# Mutating a nanobody against a Sce7726 family protein

The binder covers a largely helical patch on a Sce7726 family protein from Rheinheimer sp. EpRS3. The main helix presents leucines among charged and polar side chains, and an adjoining loop and nearby strands complete the surface. All structures and binding effects here are computed, and none of the binders has been made or assayed.

Target sequence: MKMSPNNNLSDKDIREALKKYLLSKPTPPQVVVDELSVHNGNAIADIVALDKYAHCFEIKSDKDTLSRLSRQISFYDFTFKKNTLVTTEKYLLKAESLIPDYWGILLAKRTNSVKIVNYRNAKINRNWNAEKALLTLWKSELLEVDSRLSSGKSPRSNSRAQIAKKIVDDTCSRLVQKSFFEILADRFETKYQPFEITKYCL

Starting nanobody: QVQLVEYGGGSVQAGGYLRLSCVASGSVDNIIITGWYRQAPGKERELVASIKSTGSTLYADSVKGRFTISRDNAKNTVYLQMNSLKPEDTAVYYCAAVLADNVLKLYWGQGTQVTVSS

In silico complex, binder last:
Amino acid sequence: MKMSPNNNLSDKDIREALKKYLLSKPTPPQVVVDELSVHNGNAIADIVALDKYAHCFEIKSDKDTLSRLSRQISFYDFTFKKNTLVTTEKYLLKAESLIPDYWGILLAKRTNSVKIVNYRNAKINRNWNAEKALLTLWKSELLEVDSRLSSGKSPRSNSRAQIAKKIVDDTCSRLVQKSFFEILADRFETKYQPFEITKYCL
Amino acid sequence: QVQLVEYGGGSVQAGGYLRLSCVASGSVDNIIITGWYRQAPGKERELVASIKSTGSTLYADSVKGRFTISRDNAKNTVYLQMNSLKPEDTAVYYCAAVLADNVLKLYWGQGTQVTVSS
């Protein structure tokens, strides 16, 4: 009888278990999104839960390498108010050494099935960058955010980067974060509700 | 580039305490995180606690409130204080470390046995 069978946990195994874990919470997220392109297309977030904040769950399975994680951490920190590493015993200490202390940690374990174990809750990321986060949005979404927050004066000929910079220059970071969250949720859920600007700025 | 040696294992009765030590030698200034793992017979090795060079700590839920990880930089030693020990804490405990110059390599100690009898 094997003492410790080597059942390598794949990305698919962890991804399915993680979605079940997130949706089984007493207050589940509004939306769970697979493979969100971020940082102007330079990275793909594995799972994003849209709750109060956009929360990225980065998966490092037994079949992955850690070589790209250290390079990608800033991309995730620029975009998401919360980030959580989801990994296996094989990689836990090594991946923990690379992530910031405010990142959450979940462990995927195989018993009879794949289970998710919480090691650390994510805290609010202070390195969030509104201008770079906005580059997750399509140009049409950027124009809509601009219209809502800064009187809709960007020419359609402006690049996504120009529109994002204008929004950030004209609008407080808290309101940009709120609009970013709601537009992103609308992309995937179609239940988006308008918000009042005066609620989030002086 | 580092050697890790565990001390302090042994046998105690349930409710007792032990303190494990992990003494590092070699390129100790490059250590960015040290962890304690444990492995009971027939079970997977699991992370119990870790401490970063910054002092930030992490604990498995099964040991929170009972175990405390700490560092003495003058002695290049990481401690695991284990209080309120239970029979399910019985395992071989391993020290492990990651160094800044190669975060893909994990250095292991040889392990120390902890046995908690009822």

Residues are numbered sequentially along each chain, without an antibody numbering scheme. Each mutation is made in the running best, which is initially the starting nanobody.

## Round 1: Leu58Asn

Consider Leu58Asn, which replaces a CDR2 leucine lying against target Glu96, Ile105, Tyr119 and Arg120. Relative to the running best, predicted affinity is sharply lowered. No reliable binding mode emerges, probably because a polar amide is a poor substitute for leucine's nonpolar packing.

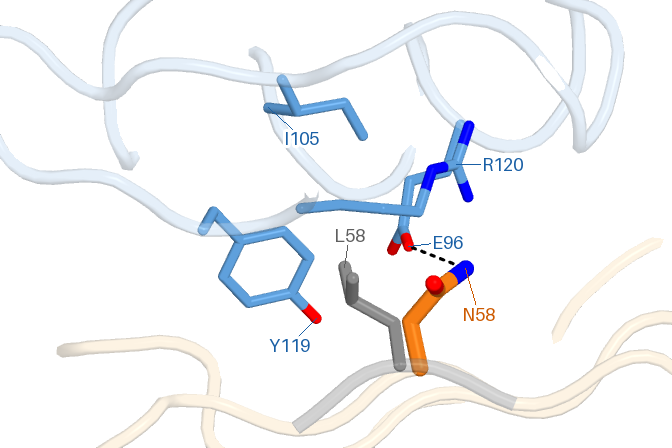
Leu58Asn near target Glu96, Ile105, Tyr119 and Arg120, with the old side chain gray, the new one orange and target residues blue. Throughout, dashed lines are the polar contacts of just the one model drawn; the discussion ignores those that don't recur across predictions.

## Round 2: Asp29Ser

Binder Asp29, in CDR1, has no lasting contact with the target. After Asp29Ser, modelled binding deteriorates greatly, and the nanobody's placement becomes uncertain. The contacts do not explain this loss, although an effect on loop shape is possible.

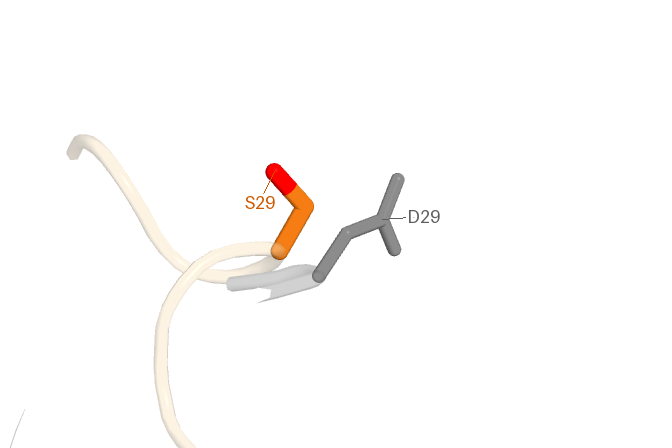
Asp29Ser, with no target residue near enough to be drawn.

## Round 3: Leu58Phe

Leu58Phe puts an aromatic ring where the binder's leucine meets target Glu96, Ile105, Tyr119 and Arg120. With this mutation, the complex is expected to form far less readily. Its geometry is unresolved, but the result with asparagine and this one together suggest that the site needs leucine's shape as well as its hydrophobicity.

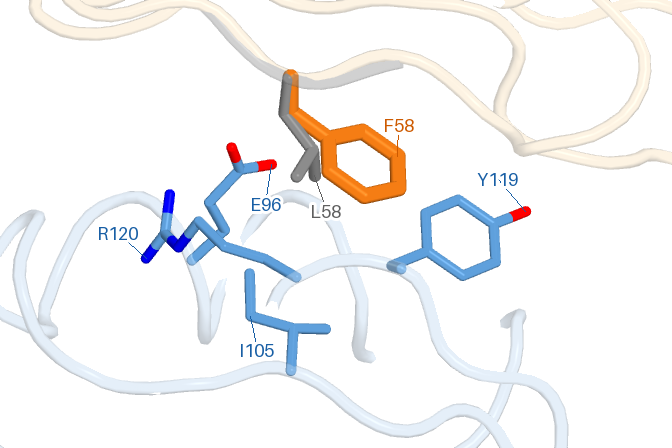
Leu58Phe overlaid on the earlier pose, with target Glu96, Ile105, Tyr119 and Arg120.

## Round 4: Ala96Val

Ala96Val enlarges a CDR3 residue of the binder that only grazes target Leu93. Predicted affinity is much reduced, and no dependable complex is obtained. The light contact may conceal a space too tight for a branched side chain.

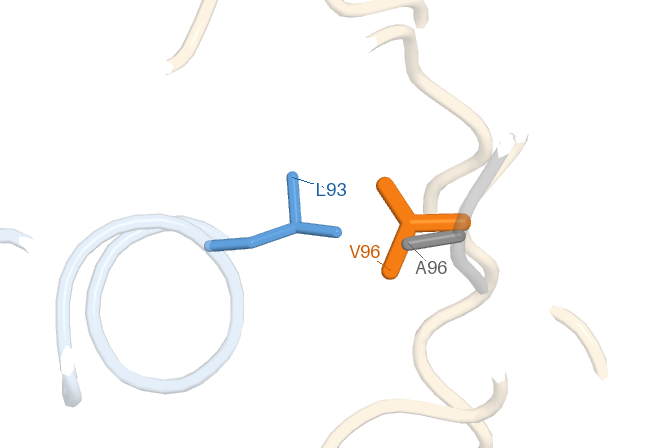
Ala96Val overlaid on the earlier pose, with target Leu93.

## Round 5: Ser50Gly

Binder Ser50, in CDR2, hydrogen-bonds to target Glu96. For Ser50Gly, computed binding is far lower, with no well-defined interface. Loss of the hydroxyl that partners the glutamate is a likely cause, and added backbone flexibility may contribute.

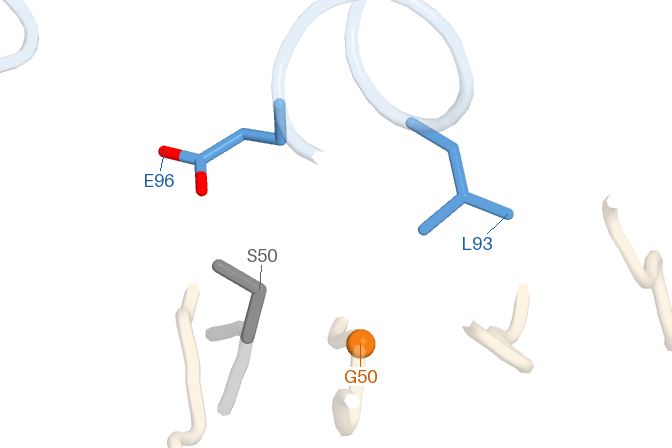
Ser50Gly beside target Leu93 and Glu96.

## Round 6: Gly35Val

Consider Gly35Val, at a CDR1 position in marginal contact with target Leu93. Predicted affinity falls well below that of the running best, and the variant cannot be placed reliably. The absence of a side chain here may be what leaves room for the target's leucine.

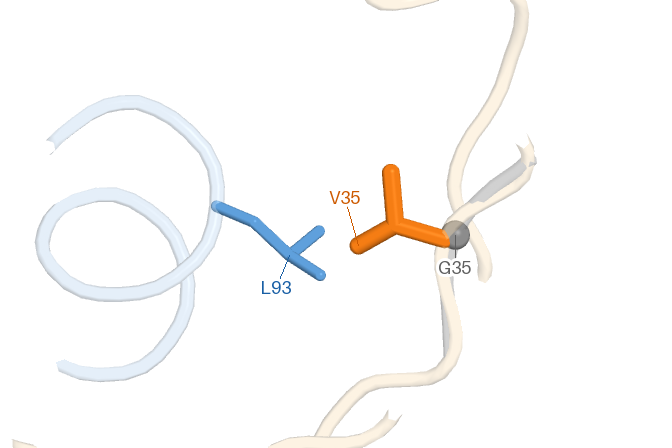
Gly35Val overlaid on the earlier pose, with target Leu93.

## Round 7: Leu104Ile

Binder Leu104, in CDR3, rests against target Leu66 and makes a backbone hydrogen bond to target Lys94. After Leu104Ile, modelled binding deteriorates severely, leaving no trustworthy contacts to inspect. Isoleucine branches next to the backbone, which could disturb the loop conformation that supports the hydrogen bond.

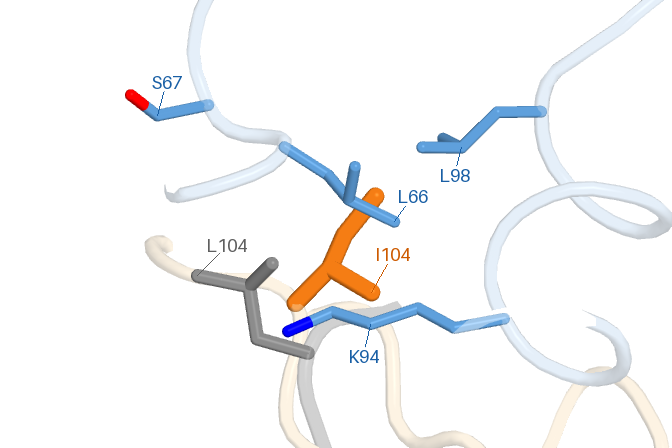
Leu104Ile with target Leu66, Ser67, Lys94 and Leu98.

## Round 8: Ile33Tyr

Binder Ile33, in CDR1, sits against Leu93, Glu96 and Ser97 of the target helix. If the binder undergoes Ile33Tyr, the complex is predicted to form much less readily. No clear binding mode remains, plausibly because the phenol ring is too bulky to fit against the helix. The starting nanobody is still the running best.

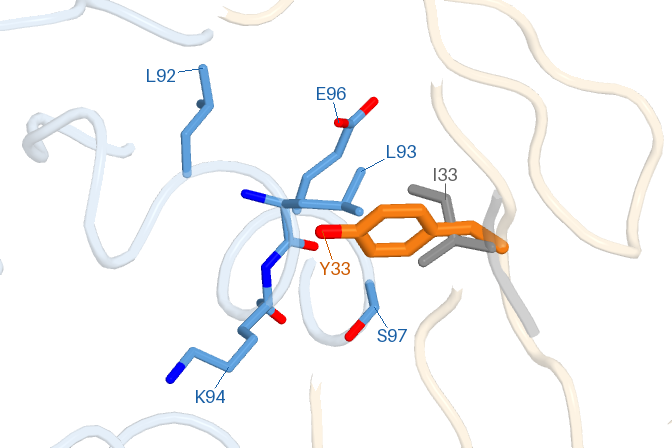
Ile33Tyr overlaid on the earlier pose, with target Leu92, Leu93, Lys94, Glu96 and Ser97.

## Round 9: Val103Leu

Val103Leu lengthens a CDR3 side chain that touches target Leu98. Predicted affinity is improved, and the mutation is carried forward.

Leu103 keeps the same partner, while neighboring binder Leu104 loses its contact with target Leu66. The longer side chain may fit more snugly against Leu98, though the contacts alone do not establish the reason for the gain.

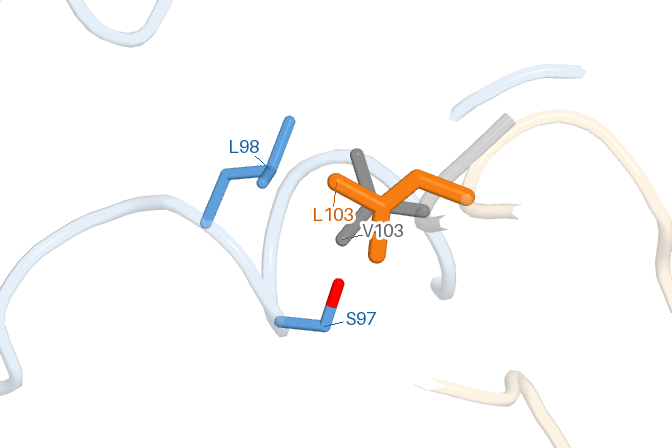
Val103Leu beside target Ser97 and Leu98.

## Round 10: Ala96Ile

Ala96Ile, made in the design that now carries Leu103, replaces the binder alanine that brushes target Leu93. For this mutation, computed binding is far lower and the arrangement of the complex is uncertain. As with valine, crowding by a larger, branched residue is the likely explanation.

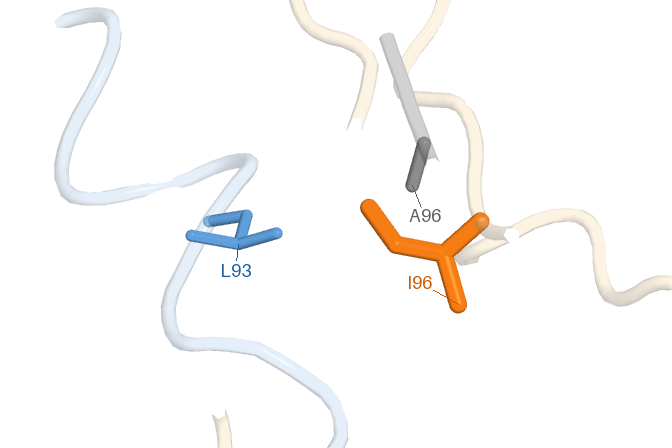
Ala96Ile beside target Leu93.

## Round 11: Ser50Phe

Consider Ser50Phe, which exchanges the binder serine bonded to target Glu96 for an aromatic residue. Expected affinity is greatly lowered relative to the running best, and no convincing interface appears. Phenylalanine cannot supply the hydrogen bond and probably adds too much bulk.

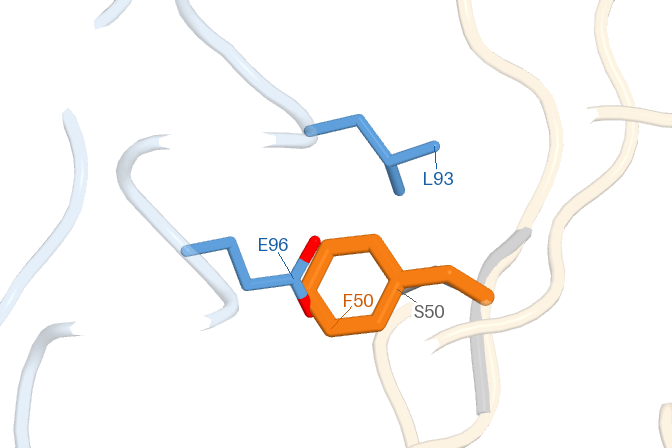
Ser50Phe overlaid on the earlier pose, with target Leu93 and Glu96.

## Round 12: Ser50Arg

Ser50Arg puts a positive charge in place of the same hydrogen-bond partner of target Glu96. Predicted binding deteriorates sharply, with no settled position for the nanobody. Arginine could in principle pair with glutamate, but the three substitutions at this position suggest a need for a side chain that is both short and polar.

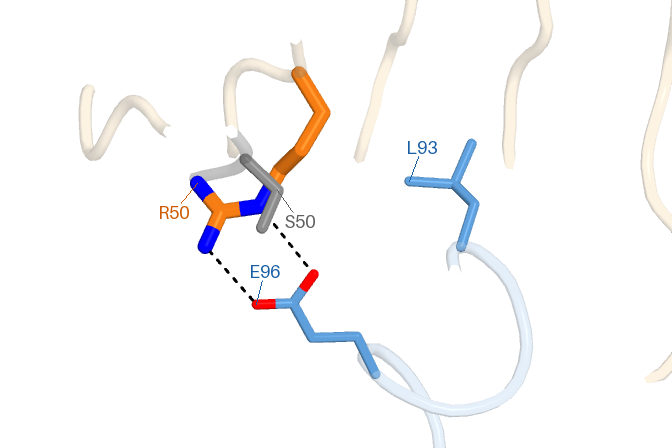
Ser50Arg beside target Leu93 and Glu96.

## Round 13: Lys52Asn

Binder Lys52, in CDR2, lies along target Glu96, hydrogen-bonds to the backbone of target Glu96 and Ile99, and forms a salt bridge with target Asp101. With Lys52Asn, the complex is expected to form far less readily. The new contacts cannot be assigned, but a short, neutral asparagine presumably lacks the reach and charge to engage the end of the helix and the acidic loop.

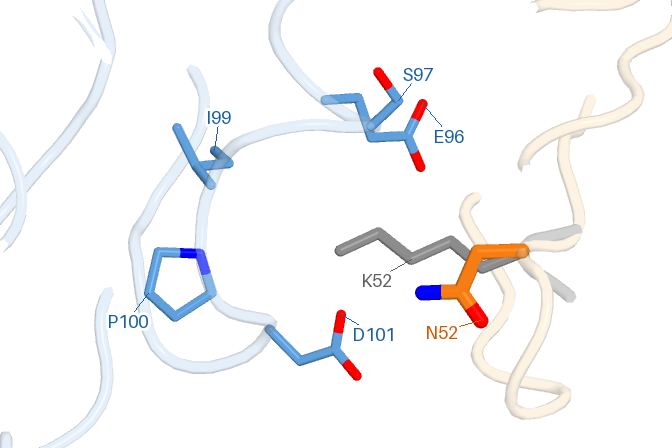
Lys52Asn overlaid on the earlier pose, with target Glu96, Ser97, Ile99, Pro100 and Asp101.

## Round 14: Leu104Asp

Leu104Asp replaces a binder leucine that, in the running best, retains only its backbone hydrogen bond to target Lys94. Computed affinity is improved, and Asp104 joins Leu103 in the running best.

The backbone bond persists, and binder framework residue Leu47 gains contact with target Leu93. With the leucine side chain no longer meeting the target, aspartate may better suit an exposed position. Attraction to the positive Lys94 may also help, although no salt bridge is seen.

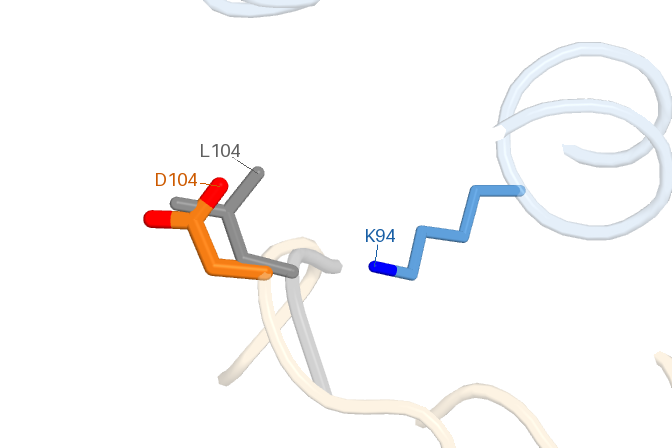
Leu104Asp beside target Lys94.

## Round 15: Ile33Ser

Ile33Ser shrinks the binder side chain that spans target Leu93, Glu96 and Ser97. For this mutation, predicted binding is lower, so the running best is unchanged.

Ser33 reaches only Ser97. Binder Leu47 also loses contact with target Leu93, while binder Leu106 gains contact with target Lys94. That gain apparently fails to offset the reduced nonpolar cover over Leu93.

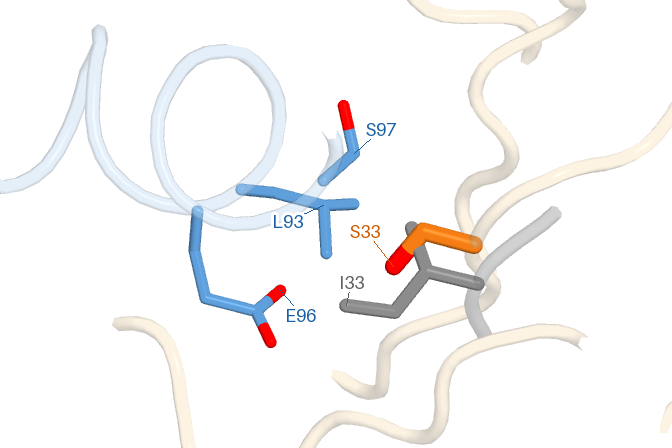
Ile33Ser with target Leu93, Glu96 and Ser97.

## Round 16: Ile33Phe

Consider Ile33Phe, which places a nonpolar ring where the binder's isoleucine meets target Leu93, Glu96 and Ser97. Modelled affinity is far below that of the running best, and no reliable complex results. Together with tyrosine and serine, this suggests that rings crowd the site while a small polar residue underfills it.

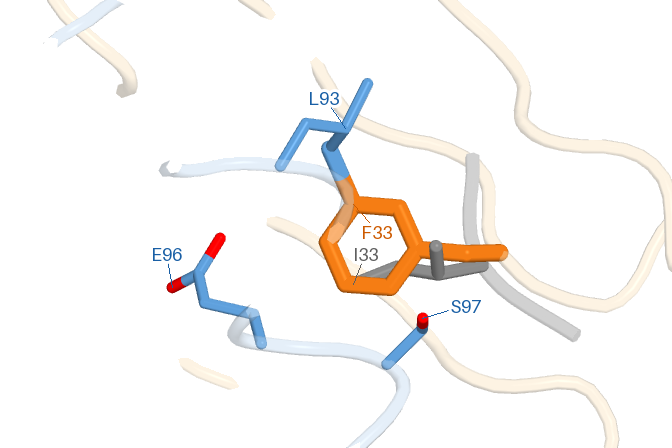
Ile33Phe with target Leu93, Glu96 and Ser97.

## The Val103Leu/Leu104Asp design

The best design overall carries Val103Leu/Leu104Asp. It is predicted to bind far better than the starting nanobody, and its interface is modelled with confidence.

Final nanobody: QVQLVEYGGGSVQAGGYLRLSCVASGSVDNIIITGWYRQAPGKERELVASIKSTGSTLYADSVKGRFTISRDNAKNTVYLQMNSLKPEDTAVYYCAAVLADNLDKLYWGQGTQVTVSS

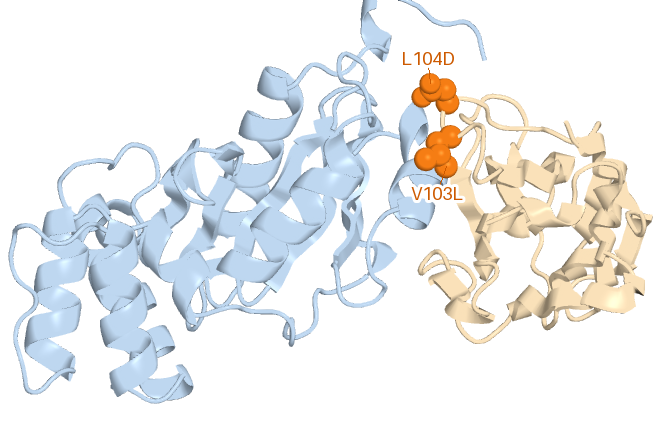
The whole final complex, with the target pale blue, the binder pale orange and the side chains that differ from the start as orange spheres.

## What this target wants from a binder

The predictions favor nonpolar cover over the target's helical leucines. Binder Ile33, Tyr37, Leu47 and Val98 surround target Leu93, although only Ile33 is varied here, and it outperforms both serine and aromatic residues. Leucine is preferred to valine at binder position 103, against target Leu98, and is the best residue tried at position 58, beside target Ile105 and Tyr119.

They also favor closely fitted polar partners for target Glu96 and Asp101: a short hydroxyl side chain at binder position 50 and a long, positive lysine at 52, accompanied by a hydrogen bond from the unmutated Ser56. At binder position 104, which bonds through its backbone, aspartate is preferred to leucine when Leu103 is present.

The changes to avoid in the binder, according to the predictions, are rings at 33, 50 or 58, branched residues in place of Gly35 or Ala96, glycine or arginine at 50, asparagine at 52 or 58, and isoleucine at 104. Asp29 is also better kept than changed to serine, despite having no steady contact with the target.